Target, a MoaD family protein from Archaeoglobi: MPKVKLFANFREIAGCKELEVSASKLSEIVEKLCRMYPEMKPLFEKEGYAHFAVNGKLVFDDVELKEDDVVAIFPPVSGG

Starting binder, a nanobody (VHH): QVQLVESGGGLVQAGGSLRLSCAASGFTISKALAWWYRQAPGKEREWVAAIKVGDGRTWYADSVKGRFTISRDNAKNTVYLQMNSLKPEDTAVYYCNVVDADDVTEENFYWGQGTQVTVSA

Here is the predicted structure of the unmutated complex.
């Protein structure tokens, strides 16, 4: 199963830094996270807020996922 | 030590143009994910534009498409934001942010201090 690494307020909502999610596409990850954690839905719906990386590479399109893929989900990170 | 320095902000009349620069030191941008975001007083931070420096792919928020262009100069280790047809609504502090595209972890996100852009009517 793809491993999902959560950052910032995604991590705070889930109460964990990472979890495994069964999915074959990035969009399926988002759908499943919203079912498990309804508070994430507004964050994913806010234009330009949630950013995604797959195996350390930024993506903006829906992409296919392999079982050993790592998905990072992060907001625009606050400057200090 | 990694540092990002934004510059190029200022006061400009509506319809005008500015070019922002984000110069990096201690970090090689050629492998970076880089983006600009902005924050106006009393508002949440808003993502503006992103570039995957290695292959040159770019993405833009709908509010700036057709007006703003993100780019880079690997030799100068610098990311740019060309802002054309500026509107008063573009008034904000603009921040540059980078991460190593091959190692997206909390410790590898880096920021500048921001540069103020003010667009007068």
């Amino acid at each position: 199963m793809p491993k999902v690494k959560l950052f910032a307020n995604f991590r705070e909502i889930a109460g964990c830094k990472e979890l495994e999610v069964s999915a074959s596409k990035l969009s399926e990850i988002v759908e499943k996270l919203c079912r498990m954690y309804p508070e994430m839905k507004p964050l994913f719906e806010k234009e330009g807020y949630a950013h995604f990386a797959v195996n350390g590479k930024l993506v903006f399109d829906d992409v296919e996922l392999k079982e050993d893929d790592v998905v990072a989900i992060f907001p625009p990170v606050s400057g200090g | 030590q990694v540092q990002l320095v934004e510059s190029g902000g200022g006061l400009v009349q509506a319809g005008g143009s500015l070019r922002l620069s984000c110069a990096a030191s201690g970090f090689t941008i050629s492998k970076a994910l880089a983006w600009w975001y902005r924050q106006a007083p009393g508002k949440e931070r808003e993502w503006v534009a992103a570039i995957k420096v290695g292959d040159g792919r770019t993405w833009y928020a709908d509010s700036v498409k057709g007006r703003f262009t993100i780019s880079r100069d690997n030799a100068k280790n610098t990311v740019y934001l060309q802002m054309n047809s500026l509107k008063p609504e573009d008034t904000a502090v603009y921040y540059c942010n980078v991460v190593d595209a091959d190692d997206v972890t909390e410790e590898n996100f880096y920021w500048g201090q921001g540069t103020q852009v003010t667009v007068s009517a």

The site on the target combines the strand residues Phe7, His51, Ala53 and Phe74 with loop residues Lys46 to Gly48, Gly56 to Leu58, Phe60, Asp61 and Pro75 to Gly79. Numbering runs sequentially along each chain, not by an antibody scheme.

Every structure and binding outcome here is computed; nothing has been measured. Each step alters the running best, which is initially the starting binder.

## Step 1: D102E/F109W

Binder Asp102 and Phe109 lie in CDR3. Their contacts are unknown, since the starting design has no reliable modelled position on the target. Is predicted binding lower or higher after D102E/F109W?

Prediction: Lower. The longer acid and larger ring leave the pose uncertain, so no contacts explain the drop. Neither change is kept.

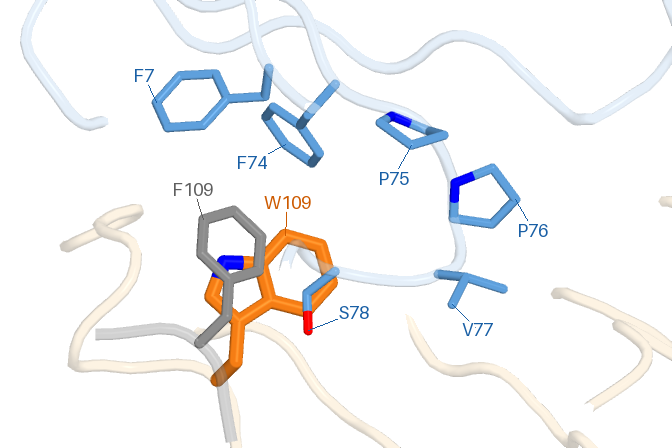
F109W near target Phe7, Phe74 and Pro75 to Ser78, with the old side chain gray, the new one orange and target residues blue. Only one of the repeated predictions is pictured each time, with dashes for its possible hydrogen bonds; a bond that most other predictions lack is treated as absent in the text.

## Step 2: N97L

Binder Asn97, at the base of CDR3, likewise has no known partner. If the binder carried N97L, would its predicted binding get stronger?

Prediction: No, it would weaken instead. With a hydrocarbon replacing the polar amide there is still no dependable pose to interpret, and Asn97 stays.

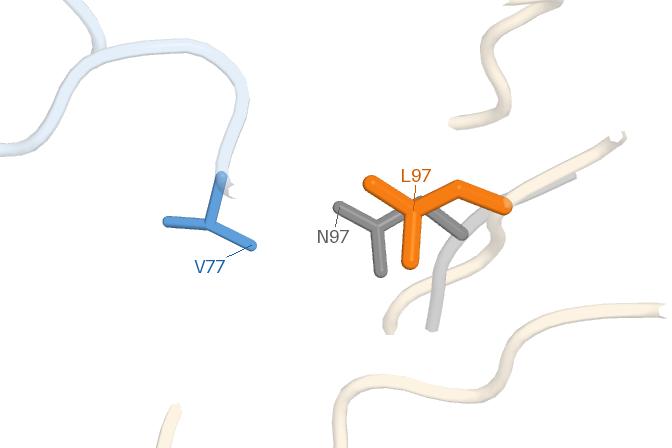
N97L beside target Val77.

## Step 3: I29F/K52L/G54A/D102E

The binder's Ile29 is in CDR1, Lys52 and Gly54 in CDR2, and Asp102 in CDR3, all without established contacts. How is predicted binding affected by I29F/K52L/G54A/D102E?

Prediction: Positively, and this becomes the running best. A credible pose appears, with Leu52 against target Phe60. Glu102 only grazes target Gly56 and Lys57, while Phe29 and Ala54 make no consistent contact. Leucine plausibly suits an aromatic neighbor better than charged lysine does, but no change can be credited alone.

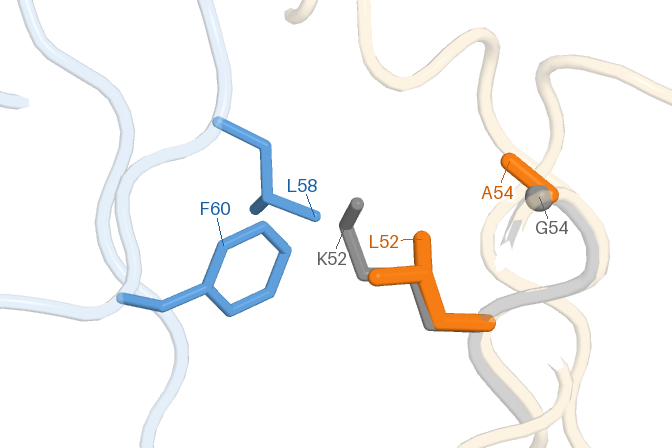
K52L and G54A near target Leu58 and Phe60, with the two designs superimposed.

## Step 4: W35Q

Binder Trp35, in CDR1, rests on target Pro76. Is the W35Q variant expected to be a poorer binder than the running best?

Prediction: No, it is a better binder, and the change is kept. Gln35 hydrogen-bonds to target His51, and the pose shifts. Binder Tyr37 now lies on target Pro76 and hydrogen-bonds to the target's Gly48 backbone, while binder Glu44 forms a salt bridge with target Lys46. Binder Leu33, Trp47 and Val104 leave target His51, Pro76 and Ala53, respectively. The smaller, polar side chain probably allows a better overall seating.

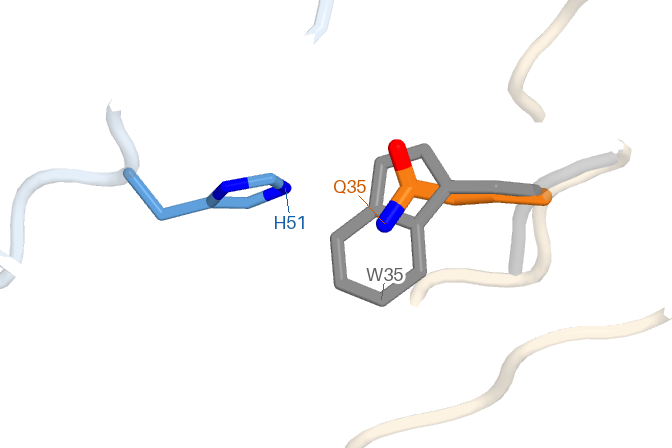
W35Q beside target His51, with the two designs superimposed.

## Step 5: F109W

In CDR3, binder Phe109 now sits against target His51, Phe74 and Pro76. How does F109W compare with the running best?

Prediction: It probably outperforms it, and is carried forward. Trp109 has the same partners, and binder Val104 regains target Ala53. The broader ring likely covers this patch more fully. The same change was part of the setback in step 1, but alongside D102E and without a settled pose.

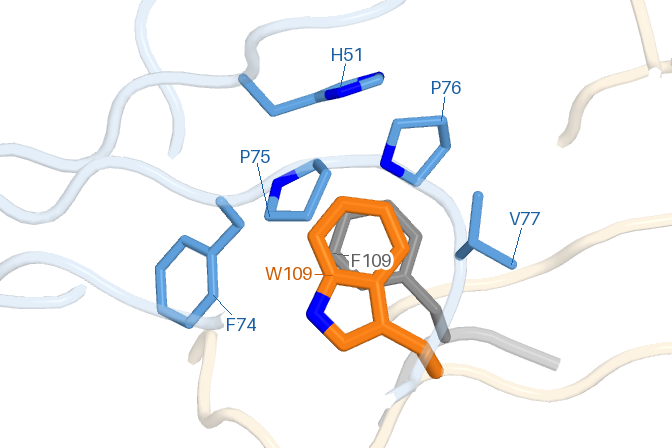
F109W among target His51, Phe74, Pro75, Pro76 and Val77.

## Step 6: D103S

Binder Asp103, in CDR3, makes a backbone-to-backbone hydrogen bond with target Gly56. Can D103S be regarded as beneficial for modelled engagement of the target?

Prediction: Yes, it is beneficial, and it joins the running best. Ser103 makes the same backbone bond, so the contacts do not explain the gain.

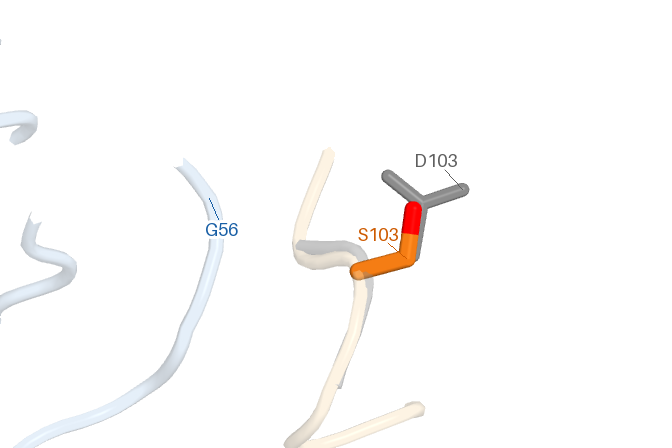
D103S beside target Gly56.

## Step 7: V104K

Binder Val104, in CDR3, nestles against target Ala53, Leu58 and Phe74, and its backbone bonds to that of target Gly56. Is predicted binding lower or higher after V104K?

Prediction: Much lower, so valine stays. The binder no longer has a reliable pose. A long, charged lysine probably cannot fit this nonpolar spot without giving up contact with water.

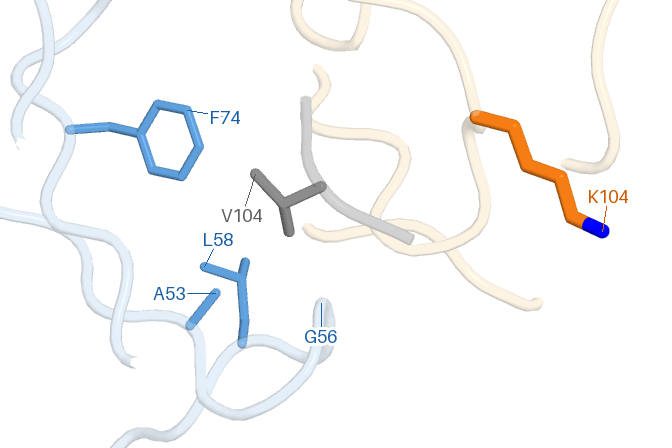
V104K among target Ala53, Gly56, Leu58 and Phe74, with the two designs superimposed.

## Step 8: L33A/V99Y/T105V/W109F

Binder Leu33, in CDR1, contacts target Leu58 and Phe60. In CDR3, Val99 brushes target Leu58, Thr105 brushes target Phe74, and Trp109 covers target His51, Phe74, Pro76 and Val77. If the binder carried L33A/V99Y/T105V/W109F, would its predicted binding get stronger?

Prediction: No, it would weaken sharply, and the set is dropped. Ala33 retains only target Phe60, Phe109 only target Phe74, and Val105 has no stable partner. Tyr99 reaches target Leu58 and Phe74 and hydrogen-bonds to the target's Gly56 backbone. Binder Tyr37, Ala50 and Trp111 also gain contacts.

However, binder Ala101 loses its packing and backbone bond with target Leu58, and Ser103 its bond with target Gly56. Thinner packing and a displaced CDR3 may outweigh the gains. The blame cannot be assigned here, though step 5 favored tryptophan at 109.

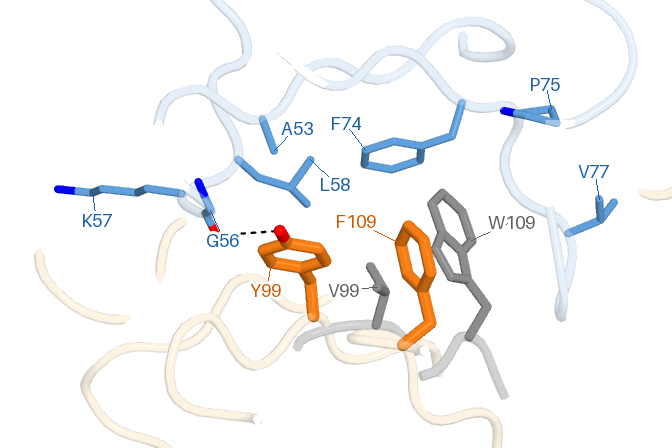
W109F and V99Y with target Ala53, Gly56 to Leu58, Phe74, Pro75 and Val77.

## Step 9: L52F/E106Y

Binder Leu52, in CDR2, leans on target Phe60, and Glu106, in CDR3, on target Phe7 and Phe74. How is predicted binding affected by L52F/E106Y?

Prediction: Negatively, and neither change is kept. Both new rings retain the old partners, and Tyr106 adds target Val77. Yet binder Ser103 loses its bond to target Gly56, and binder Trp109 leaves target Pro76. Added bulk at either position may nudge CDR3 out of place.

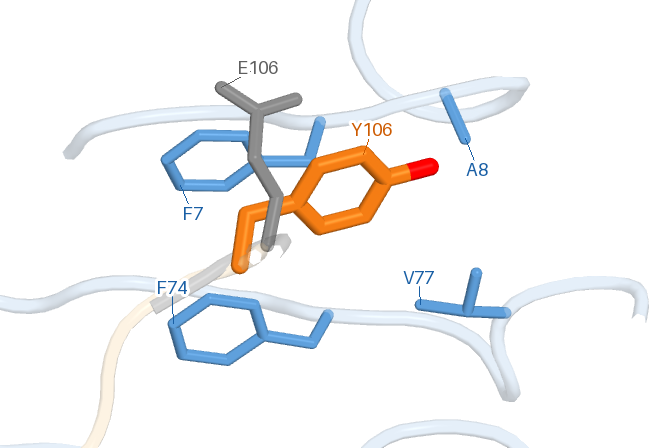
E106Y with target Phe7, Ala8, Phe74 and Val77.

## Step 10: A101L

Binder Ala101, in CDR3, lies against target Leu58, and their backbones share a hydrogen bond. Is the A101L variant expected to be a poorer binder than the running best?

Prediction: Yes, a far poorer binder, with no dependable pose, so alanine stays. Backbone pairing requires a close approach, which probably leaves too little room for leucine.

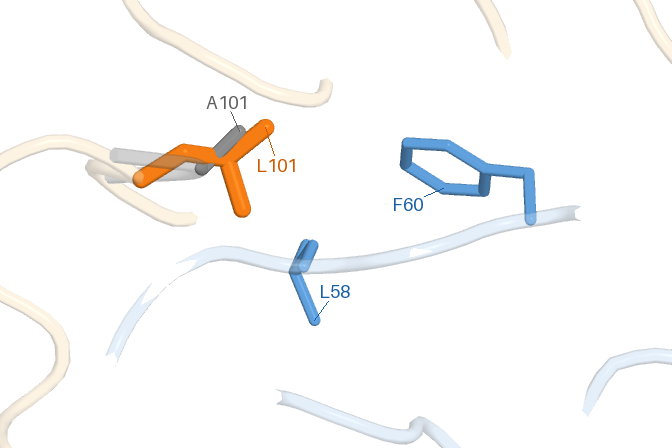
A101L near target Leu58 and Phe60, with the two designs superimposed.

## Step 11: L33Y/V99I

Binder Leu33, in CDR1, touches target Leu58 and Phe60, while Val99, in CDR3, only just reaches target Leu58. How does L33Y/V99I compare with the running best?

Prediction: It probably outperforms it, and both changes are carried forward. Tyr33 keeps the same partners, and Ile99, one carbon larger than valine, now packs properly on target Leu58. Fuller cover of this hydrophobic patch is the likely benefit, though the two contributions cannot be separated.

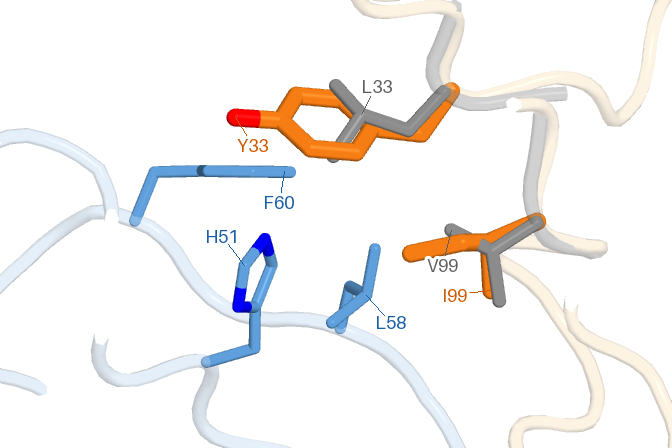
L33Y and V99I with target His51, Leu58 and Phe60.

## Step 12: Y33D

The ring of binder Tyr33 lies on target Leu58 and Phe60. Can Y33D be regarded as beneficial for modelled engagement of the target?

Prediction: No, it is highly detrimental, and tyrosine stays. The pose becomes unreliable. Aspartate likely both removes the packing surface and presses a charge against nonpolar side chains.

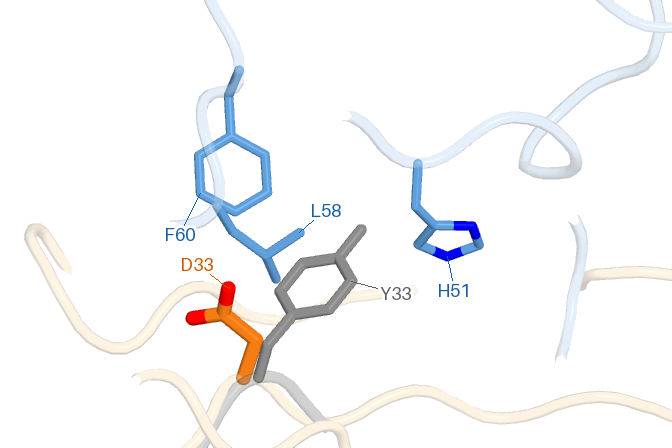
Y33D near target His51, Leu58 and Phe60, with the two designs superimposed.

## Step 13: S103R

Binder Ser103 holds target Gly56 through a hydrogen bond between their backbones. Is predicted binding lower or higher after S103R?

Prediction: Neither; it is essentially the same, and serine stays. Arg103 preserves the bond. Tolerance of so large a side chain suggests that this position works mainly through its backbone.

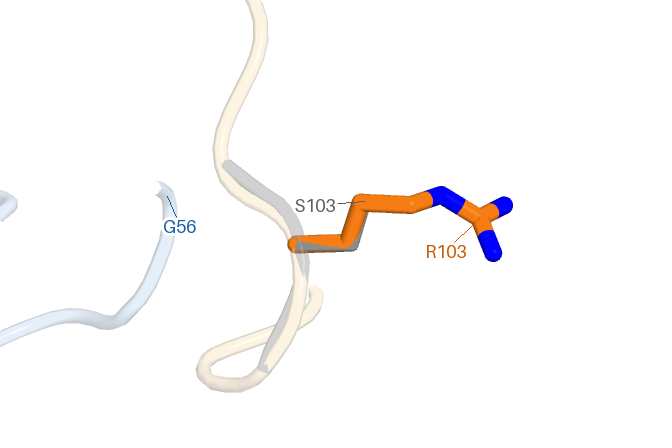
S103R beside target Gly56.

## Step 14: E102Q

In the running best, binder Glu102 of CDR3 forms a salt bridge with target Lys57. If the binder carried E102Q, would its predicted binding get stronger?

Prediction: No, it would stay about the same, and glutamate is retained. Gln102, similar in size but neutral, only skims target Gly56 and Lys57. The salt bridge appears dispensable, perhaps because water competes for both charges.

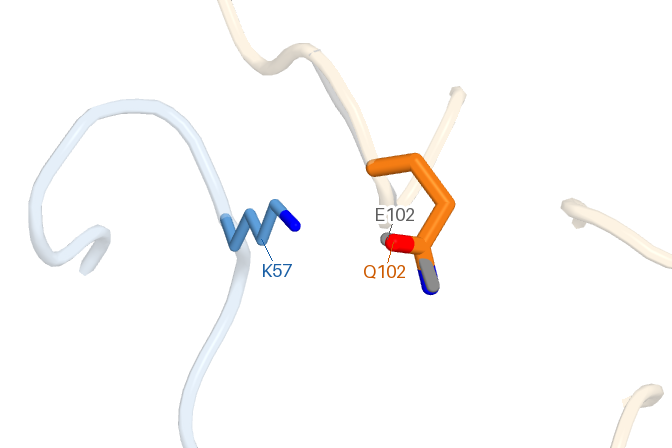
E102Q beside target Lys57.

## Step 15: L52R

Binder Leu52 supplies a nonpolar contact from CDR2 to target Phe60. How is predicted binding affected by L52R?

Prediction: Very negatively, so leucine stays. No trustworthy pose remains, as was true of the designs with lysine here. Although arginine can stack on aromatic rings, this spot seems unsuited to a long, positive side chain.

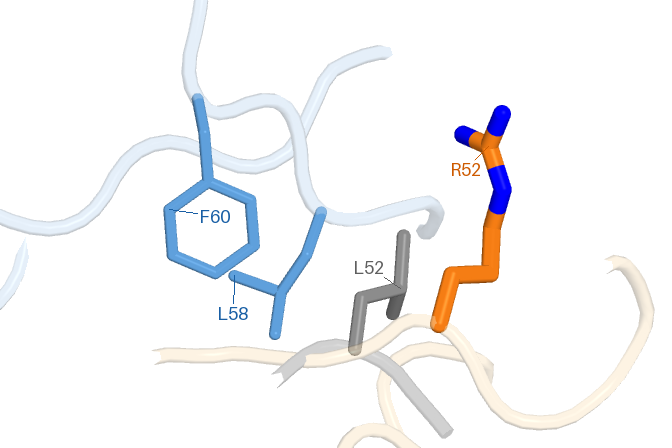
L52R near target Leu58 and Phe60.

## Step 16: E102S

Binder Glu102 still pairs with target Lys57. Is the E102S variant expected to be a poorer binder than the running best?

Prediction: Yes, a much poorer binder, and it is discarded. Ser102 just grazes target Gly56 and Lys57. Binder Val104 loses target Ala53, while binder Trp111 picks up target Gly79. Since glutamine gave up the salt bridge harmlessly, charge alone cannot explain this; a longer side chain may help keep CDR3 seated.

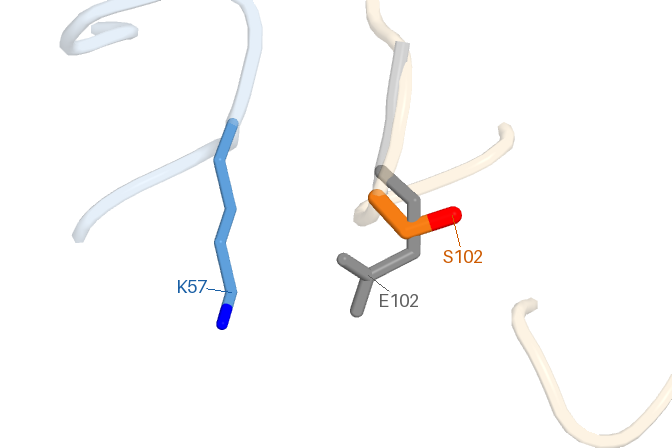
E102S beside target Lys57.

## Step 17: Y33F/S103D

Binder Tyr33 covers target Leu58 and Phe60, and Ser103 bonds to the backbone of target Gly56. How does Y33F/S103D compare with the running best?

Prediction: It probably matches it, and is not adopted. Phe33 and Asp103 preserve those contacts, suggesting that the ring at 33 matters more than its hydroxyl. Aspartate was the poorer choice in step 6, so either its cost depends on context or Phe33 offsets it.

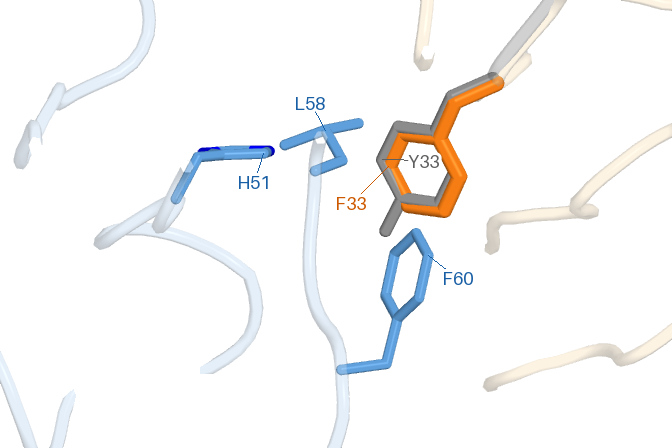
Y33F with target His51, Leu58 and Phe60.

## Step 18: I99N

Binder Ile99, in CDR3, presses against target Leu58. Can I99N be regarded as beneficial for modelled engagement of the target?

Prediction: No, it is strongly detrimental, and isoleucine stays. Asn99 scarcely reaches target Leu58, and binder Ser103 loses its bond to target Gly56, although binder Tyr33 gains target His51. Valine also made little contact, so the amide's polarity may add to the cost of lost packing.

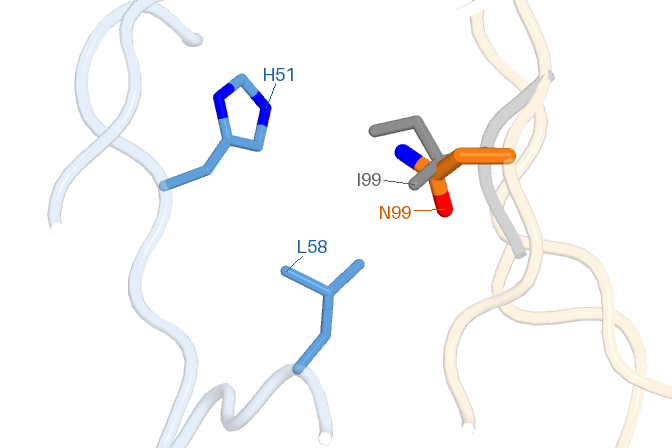
I99N near target His51 and Leu58.

## Step 19: L52I

Binder Leu52 remains against target Phe60. Is predicted binding lower or higher after L52I?

Prediction: Lower, so leucine stays. Ile52 still meets target Phe60, and the contacts show no clear cause. Branching nearer the backbone may make for a poorer fit.

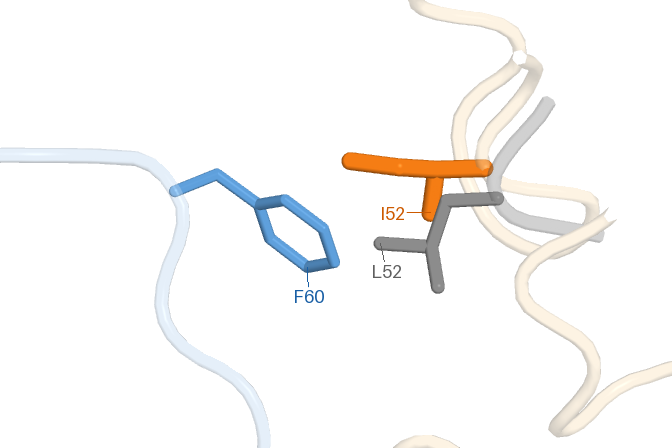
L52I beside target Phe60.

## What does this target want from a binder?

The overall best design is the one reached in step 11: QVQLVESGGGLVQAGGSLRLSCAASGFTFSKAYAQWYRQAPGKEREWVAAILVADGRTWYADSVKGRFTISRDNAKNTVYLQMNSLKPEDTAVYYCNVIDAESVTEENWYWGQGTQVTVSA

It carries I29F/L33Y/W35Q/K52L/G54A/V99I/D102E/D103S/F109W. It is predicted to bind far better than the start, with a confidently modelled interface.

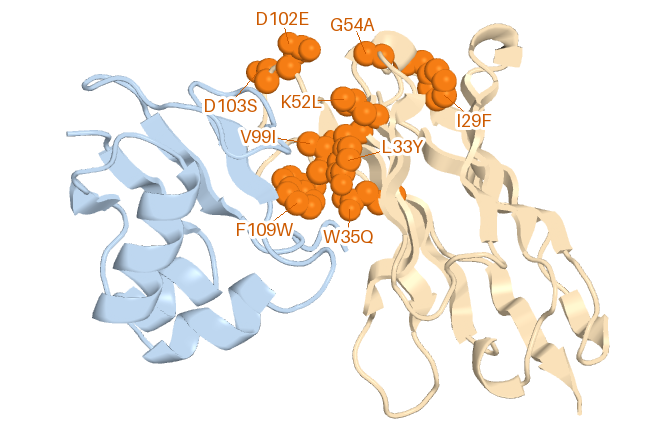
The whole final complex, with the target pale blue, the binder pale orange and side chains that differ from the start as orange spheres.

The predictions favor well-fitted nonpolar cover for target Leu58 and Phe60: an aromatic ring at binder position 33, leucine at 52 and isoleucine at 99, with binder Trp59 also on target Phe60. They favor tryptophan at binder position 109, across target His51, Phe74, Pro76 and Val77, and glutamine at 35 to hydrogen-bond with target His51.

They also favor a CDR3 whose backbone pairs closely with target Gly56 and Leu58, with compact alanine at binder position 101 and valine at 104. Position 102 does best with glutamate or glutamine, and 103 accepts serine or arginine.

Around this core, binder Tyr37, Trp47 and Trp111 rest on target loops, and binder Glu44 and Arg57 pair with target Lys46 and Asp61. None of these was varied, so their importance is untested.

The predictions disfavor charge at binder positions 33, 52 and 104, a polar residue at 99, bulk at 101 and a short serine at 102. They also argue against gaining contacts elsewhere at the expense of CDR3's backbone bonds to the target.